Engineer: The target is a WXG100 family type VII secretion target protein from Mycobacteriales, with this sequence: MDDSTLHVELAVVRDGAKALDDCSDQMTGVLHSVARLHDDLLGVWTGPAAKVSETMWSDTETVVREHIEQLSGLAQSLQSASDNFEKQDSGNGEESRNV

The starting design is a 67-residue minibinder: GKSISSLAKTQKRRHAKNIKKLDRAEDDAPEPLKKRVRKYKSYLIILMVLSLKALAKAERRERRRRR

Modelled complex:
């Protein structure tokens, strides 16, 4: 693989990592907005339907927080992998660190 | 082990079930609260859509990394 092609592929990977971090941040912001609406609503809404809504919110919040962590983790993995390949390219053929 | 593709399929099914729960909760909510429940439902659906979209994006990035 020539040097120009490697740098283009590393830039694509880094752009992807940034996009995943941006998604994670966006989801965190929306999660906060929904949590506020949930708390305000359940402060005045009671009964069996409200209990169903509380259970569903708990499940949804858990799922979304897991997604946020997965996105941030993948973004970190992509950034680390990109950095390792760049070091190998710059290090005069030093052995690649595989994970 | 679970891949991002497997996680996305599982989460899509969970979101679909939760939307059905939201529809029932809205129908059963007291009339003065139905508008607020509807707004809450709309925001939750936005969050669910964003979550699935982000997983699809992450899946594309992971396939590229594994090649």
């Amino acid at each position: 693989m020539d040097d120009s092609t490697l740098h283009v592929e590393l830039a694509v990977v880094r752009d992807g990592a940034k996009a995943l971090d941006d998604c994670s941040d966006q989801m965190t912001g929306v999660l906060h907005s929904v949590a506020r609406l949930h708390d305000d609503l359940l402060g005045v809404w009671t009964g069996p339907a409200a209990k169903v809504s509380e259970t569903m919110w708990s499940d949804t919040e858990t799922v979304v927080r897991e997604h946020i962590e997965q996105l941030s983790g993948l973004a970190q993995s992509l950034q680390s992998a990109s950095d390792n390949f760049e070091k190998q390219d710059s290090g005069n053929g030093e052995e690649s660190r595989n994970v | 082990g679970k891949s991002i593709s497997s996680l996305a399929k599982t989460q899509k099914r969970r979101h679909a079930k939760n939307i059905k729960k939201l529809d029932r909760a809205e129908d059963d909510a007291p009339e003065p609260l139905k508008k607020r429940v509807r707004k809450y439902k709309s925001y939750l659906i936005i969050l669910m859509v964003l979550s699935l979209k982000a997983l699809a994006k992450a899946e594309r990035r992971e396939r590229r990394r594994r090649r």

How does it sit on the target?

Analyst: It lays two helices against a largely helical surface. Along the binder's second helix, Val37, Tyr40, Leu44, Leu47 and Leu50 meet a hydrophobic stretch that includes the target's Trp45, Leu41, Val34 and Val30. The first helix runs past the target's Gln70, His67, Val63 and Met56, and the connecting loop rests on its Trp45. The structures, like every gain, loss or unchanged result, are estimated by computation rather than measured.

Engineer: Each round starts from the template, meaning the best design so far. What does the binder replacement Y40N do?

Analyst: Tyr40 lies against the target's Val34, Leu37, His38, Leu41 and Met56. With asparagine, computed binding goes down, and the template stays. The variant has no reliable pose, but a small polar side chain probably cannot cover the patch that the ring covers.

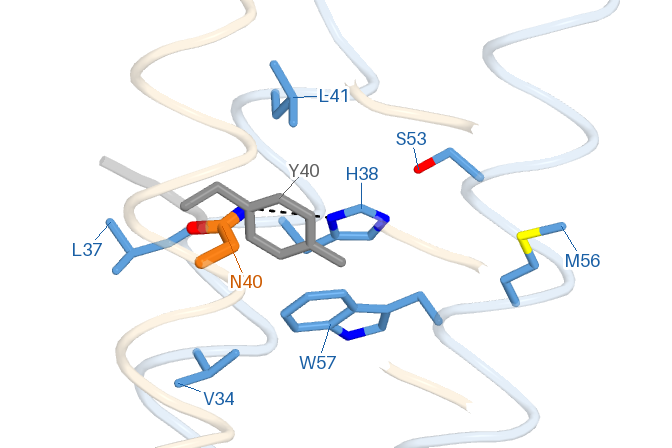
Y40N, with the old side chain in gray, the new one in orange, and target residues including Val34, Leu37, His38 and Leu41 in blue. Each close-up shows one of several predicted models, with close polar atoms joined by dashes; the discussion ignores those that don't recur across predictions.

Engineer: And L47M?

Analyst: Leu47, midway along the second helix, touches the target's Val30, Leu31 and Val64. Predicted binding is weaker, so leucine remains. The new contacts are uncertain. Methionine is also hydrophobic, which suggests that its longer, more flexible shape is the difficulty.

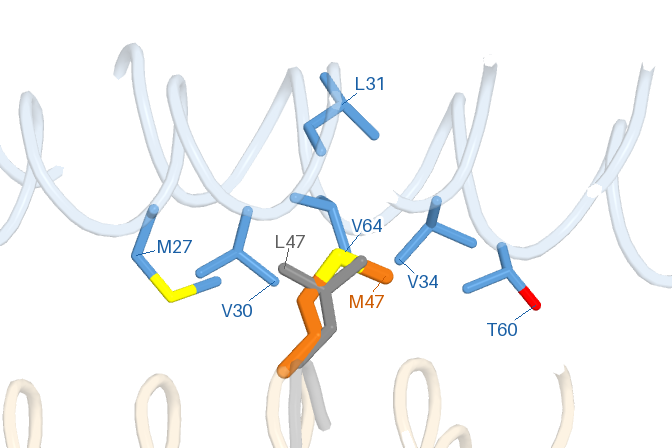
L47M among the target's Met27, Val30, Leu31 and Val64.

Engineer: What happens with A58Y?

Analyst: Ala58, farther along that helix, only grazes the target's Leu20, Leu71 and Leu74. The result is about level by the score, and the replacement is not kept. Tyrosine does settle against the target's Leu74, but extra contact here apparently adds little.

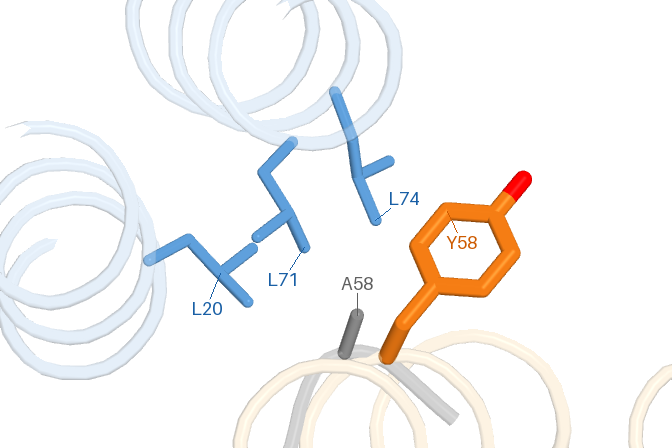
A58Y beside the target's Leu20, Leu71 and Leu74.

Engineer: How does L47I fare?

Analyst: It replaces the leucine facing the target's Val30, Leu31 and Val64 with its isomer. The variant is inferior by the score and is set aside, with no dependable placement. Isoleucine has the same size but branches nearer the backbone, so the site seems to discriminate by shape.

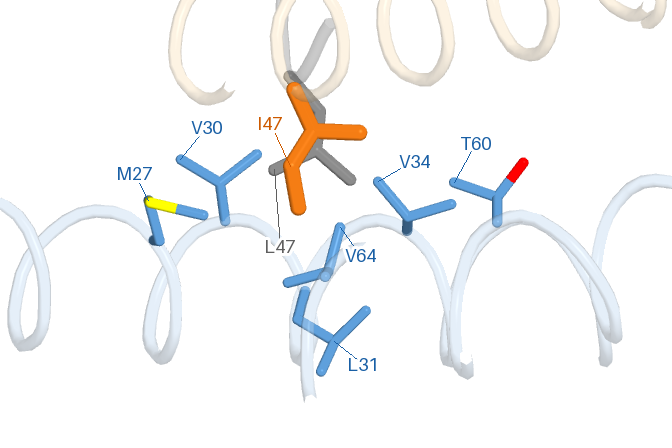
L47I with the target's Val30, Leu31, Val34 and Val64.

Engineer: What about R64K, near the binder's C-terminus?

Analyst: Arg64 just brushes the target's Val12. Computed binding is essentially unchanged, as is the template. Lysine makes no lasting contact with the target, and trading one positive side chain for another at the edge probably disturbs little.

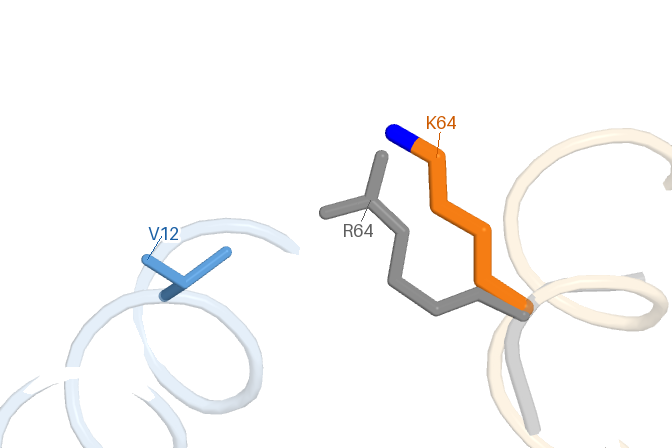
R64K near the target's Val12.

Engineer: What comes of Y40H?

Analyst: The tyrosine spans the target's Val34, Leu37, His38, Leu41 and Met56. Histidine gives weaker predicted binding and is dropped. No trustworthy pose emerges, though a smaller, more polar ring is plausibly a poor cover for this broad, mostly nonpolar surface.

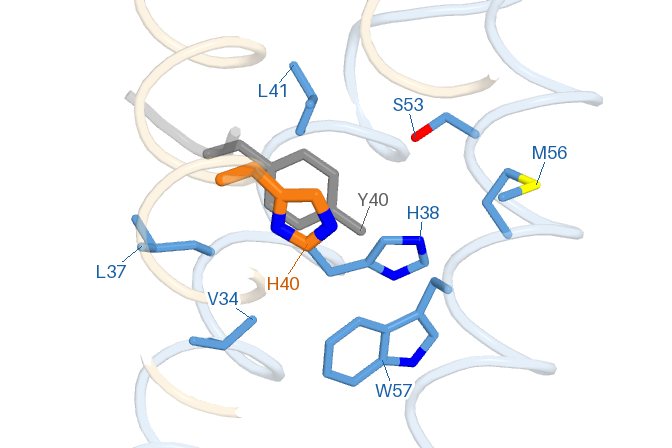
Y40H facing the target's Val34, Leu37, His38, Leu41 and Met56.

Engineer: And Y43M, one helical turn along?

Analyst: Tyr43 rests on the target's Val34 and Leu37. Predicted binding stays about the same, and the template keeps tyrosine. Methionine holds only the Leu37 contact, while the binder's Arg61 leaves the target's Leu20. An aromatic ring appears dispensable at position 43, at least when another hydrophobic group takes over.

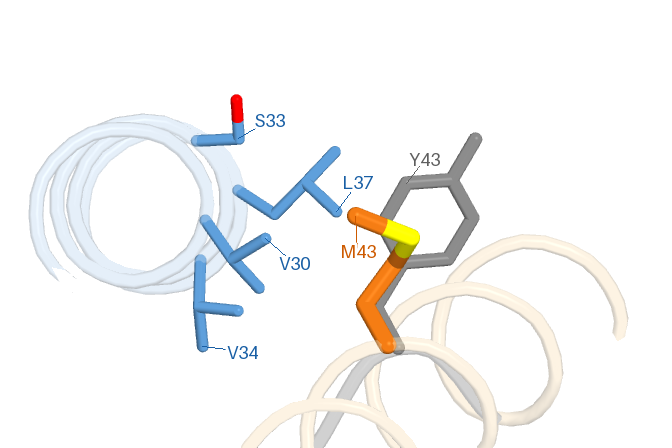
Y43M alongside the target's Ser33, Val34 and Leu37.

Engineer: What does R65V do?

Analyst: Arg65, at the end of the second helix, leans on the target's Leu78. Computed binding hardly moves, so the replacement is not adopted. Valine touches the same leucine, suggesting that this contact uses the side chain's carbon atoms and has little need of its charge.

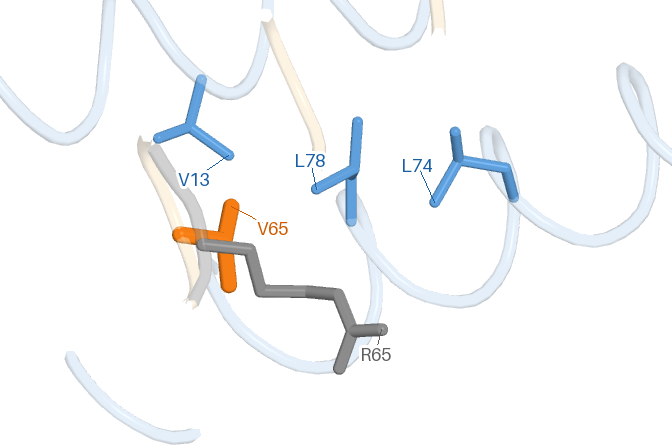
R65V with the target's Val13, Leu74 and Leu78.

Engineer: How does the round with L50K turn out?

Analyst: Leu50 sits against the target's Gln26 and Val30. Lysine is inferior by the score, and leucine stays. The variant cannot be placed with confidence. A likely cost is exchanging a branched, nonpolar tip for a charged one beside the target's valine.

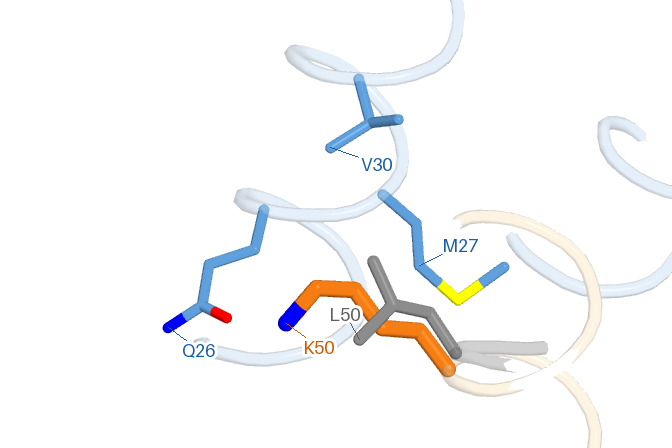
L50K next to the target's Gln26, Met27 and Val30.

Engineer: And the same exchange at position 47, L47K?

Analyst: That leucine nestles among the target's Val30, Leu31 and Val64. Computed binding goes down, leaving the template as it is. The geometry is unresolved, but lysine would lose leucine's fit and might have to bury a charge among hydrophobic neighbours.

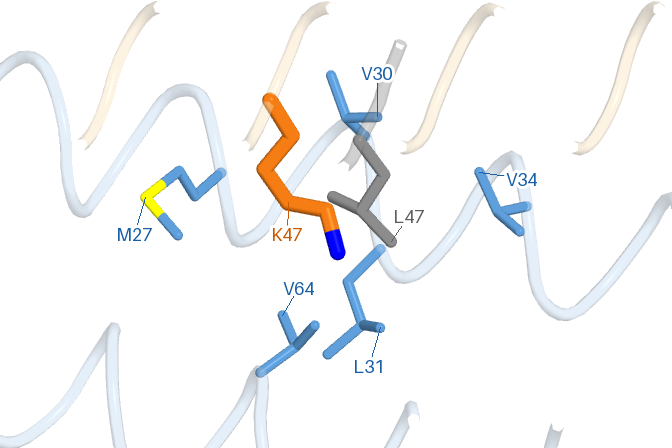
L47K amid the target's Met27, Val30, Leu31 and Val64.

Engineer: What about L47N?

Analyst: This puts a neutral amide where leucine meets the target's Val30, Leu31 and Val64. Predicted binding is weaker, and the replacement is discarded. There is no firm pose to inspect. Asparagine branches much as leucine does, but it is smaller and polar, and these target side chains offer it no hydrogen bonds, which may explain the loss.

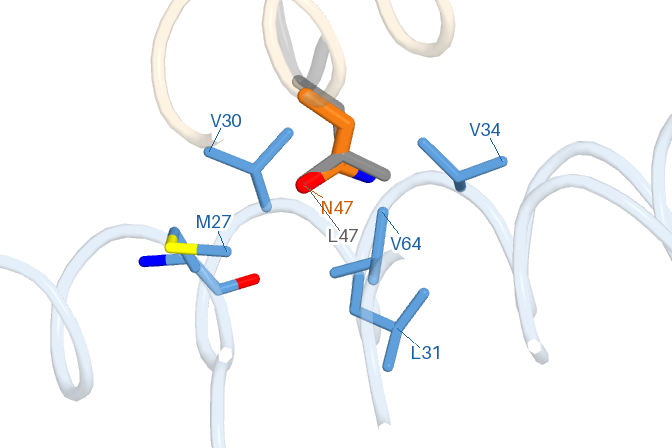
L47N opposite the target's Val30, Leu31, Val34 and Val64.

Engineer: How does V37L compare with the template?

Analyst: Val37, early in the second helix, contacts the target's Leu41 and Trp45. By the score, leucine is inferior, so valine is retained. Its new contacts cannot be read reliably, but the added carbon may crowd a snug spot against the tryptophan.

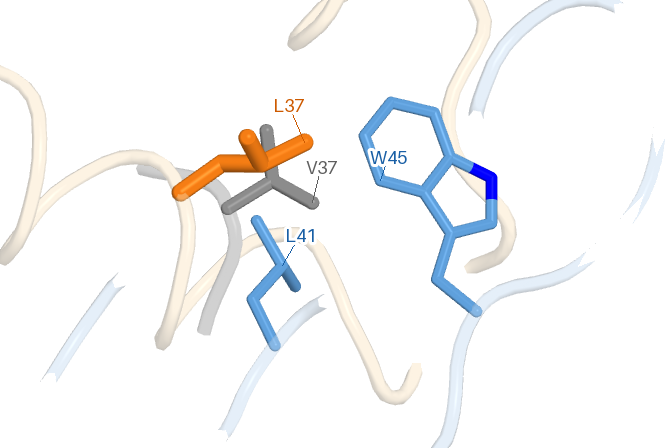
V37L beside the target's Leu41 and Trp45.

Engineer: What is the result of L47H?

Analyst: A ring replaces the leucine lying against the target's Val30, Leu31 and Val64. Computed binding goes down, no convincing pose appears, and the template holds. Together with methionine, isoleucine, lysine and asparagine, this suggests that the site wants both leucine's nonpolar character and its particular outline.

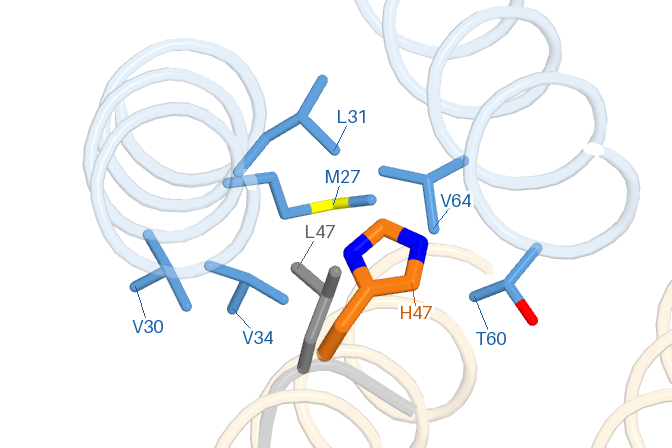
L47H laid onto the earlier design's pose, with the target's Val30, Leu31 and Val64.

Engineer: And S51N?

Analyst: Ser51, on the second helix, hydrogen-bonds to the target's His67. Predicted binding is far stronger, and this variant becomes the template. Asparagine keeps that bond and also reaches the target's Met27. Elsewhere, the binder's Ala25 gains contact with the target's Ala49, while the binder's Arg14 leaves the target's Val63. The larger side chain probably fills space that serine leaves open without sacrificing the polar partner.

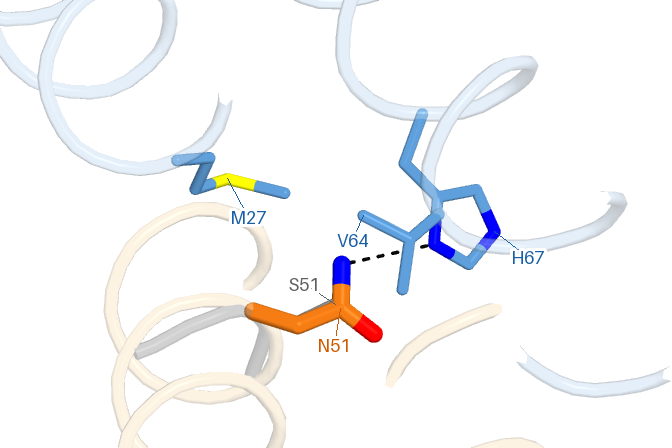
S51N with the target's Met27, Val64 and His67.

Engineer: With S51N in place, what does Y40M do?

Analyst: Tyr40 still covers the target's Val34, Leu37, His38, Leu41 and Met56. Computed binding goes down sharply, so tyrosine stays. The binder shifts, and Met40 lands on the target's Met27, His67 and Ile68. The binder's Leu47 loses the target's Val34, and the binder's Arg61 loses the target's Leu20 and Leu78. Since asparagine and histidine also fall short, tyrosine's broad ring may be what holds the helix in register.

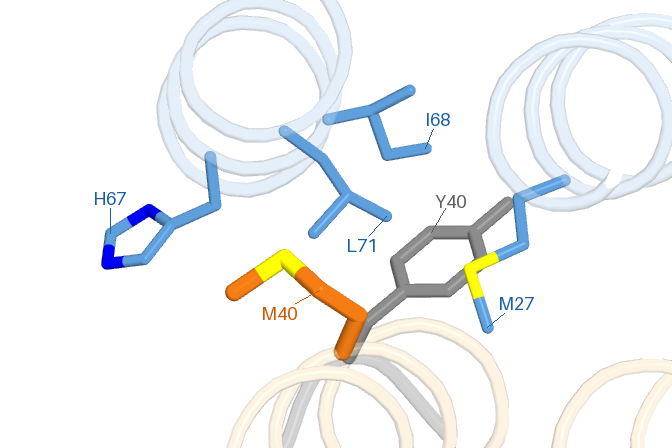
Y40M with the old binder laid onto the new pose, near the target's Met27, His67 and Ile68.

Engineer: What happens with L50V?

Analyst: Leu50 touches the target's Gln26 and Val30. The variant is far inferior by the score and is not carried forward. Valine meets the target's Gln26 and Met27 but no longer its Val30. The binder's Arg14 regains the target's Val63, while the binder's Ala25 and Arg61 lose the target's Ala49 and Leu20, respectively. Read alongside L50K, this implies a need for both reach and a nonpolar tip.

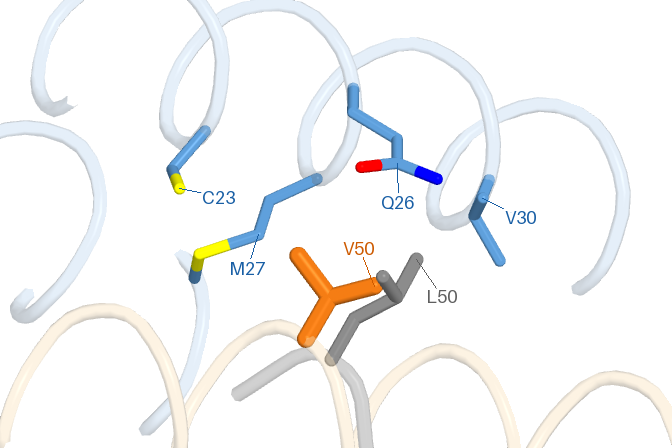
L50V by the target's Cys23, Gln26, Met27 and Val30.

Engineer: How about L7E, on the first helix?

Analyst: In the template, Leu7 makes only glancing contact with the target's His67 and Gln70. Computed binding goes up, and the template now carries L7E/S51N. Glutamate lies against that histidine and hydrogen-bonds to it. The binder's Asn51 and Ala54 gain the target's Val64 and Met27, respectively. In exchange, the binder's Asn18 loses a hydrogen bond to the target's Thr60, and the binder's Ala25 and Ala54 part from the target's Ala49 and Leu71. Engaging the histidine from both helices plausibly seats this region better.

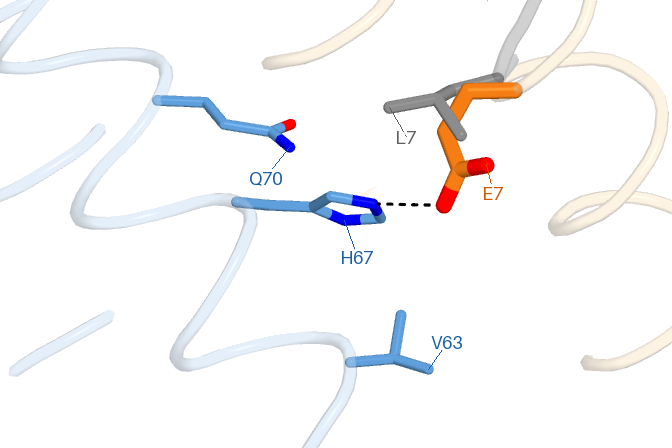
L7E near the target's Val63, His67 and Gln70.

Engineer: And E7H at that same position?

Analyst: Glu7 rests on the target's His67 and hydrogen-bonds to it. With histidine, predicted binding is much weaker, so glutamate remains. His7 makes both kinds of contact too, so these alone do not explain the drop. The binder's Gln11, Asn51 and Ala54 lose the target's Val63, Val64 and Met27, respectively, while the binder's Ala54 and Arg61 pick up the target's Leu71 and Val13. Glutamate's charge or geometry may support a better overall seating.

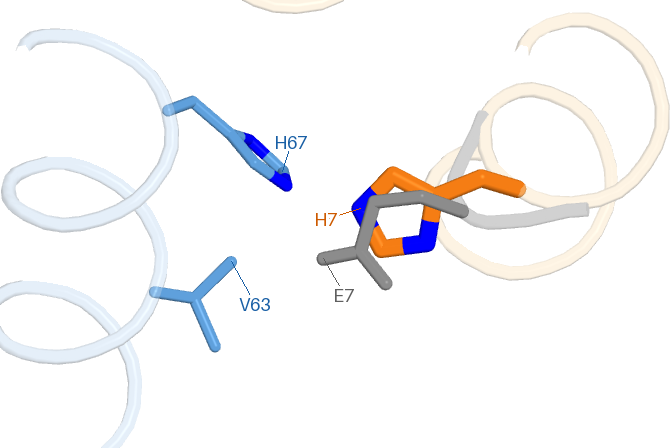
E7H beside the target's Val63 and His67.

Engineer: Which design is best overall?

Analyst: The one carrying L7E/S51N, which is far superior to the start by the score and has a confidently predicted interface: GKSISSEAKTQKRRHAKNIKKLDRAEDDAPEPLKKRVRKYKSYLIILMVLNLKALAKAERRERRRRR

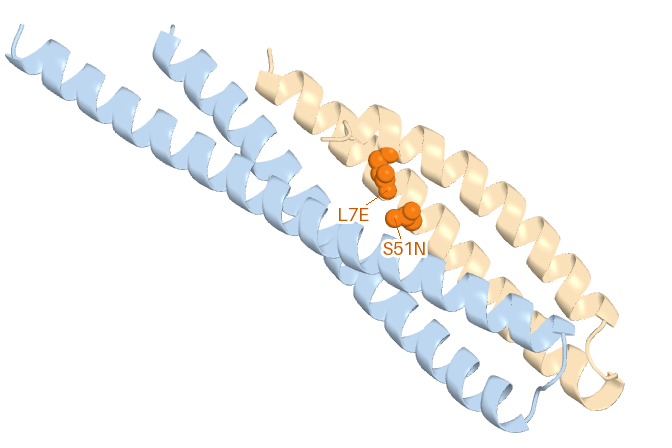
The whole final complex, with the target in pale blue, the binder in pale orange, and the L7E/S51N side chains as orange spheres.

Engineer: So what does this target want from a binder?

Analyst: The predictions favor a closely fitted hydrophobic face on the second helix. That means a compact Val37 against the target's Leu41 and Trp45, a broad Tyr40 over the target's Val34, Leu37, His38 and Leu41, Leu47 among the target's Val30, Leu31 and Val64, and Leu50 reaching the target's Val30. They argue against the polar and charged replacements tried on this face, and even against seemingly mild ones such as V37L, L47I and L50V.

They also favor particular hydrogen-bonding partners for the target's His67: asparagine at binder position 51, which adds packing as well, and glutamate at position 7, where histidine is no substitute. Binder positions 43, 58, 64 and 65 look more tolerant, though each is judged on a single replacement. For stronger predicted binding, preserve the shapes in the hydrophobic core and pair them with polar side chains that fit around the target's His67.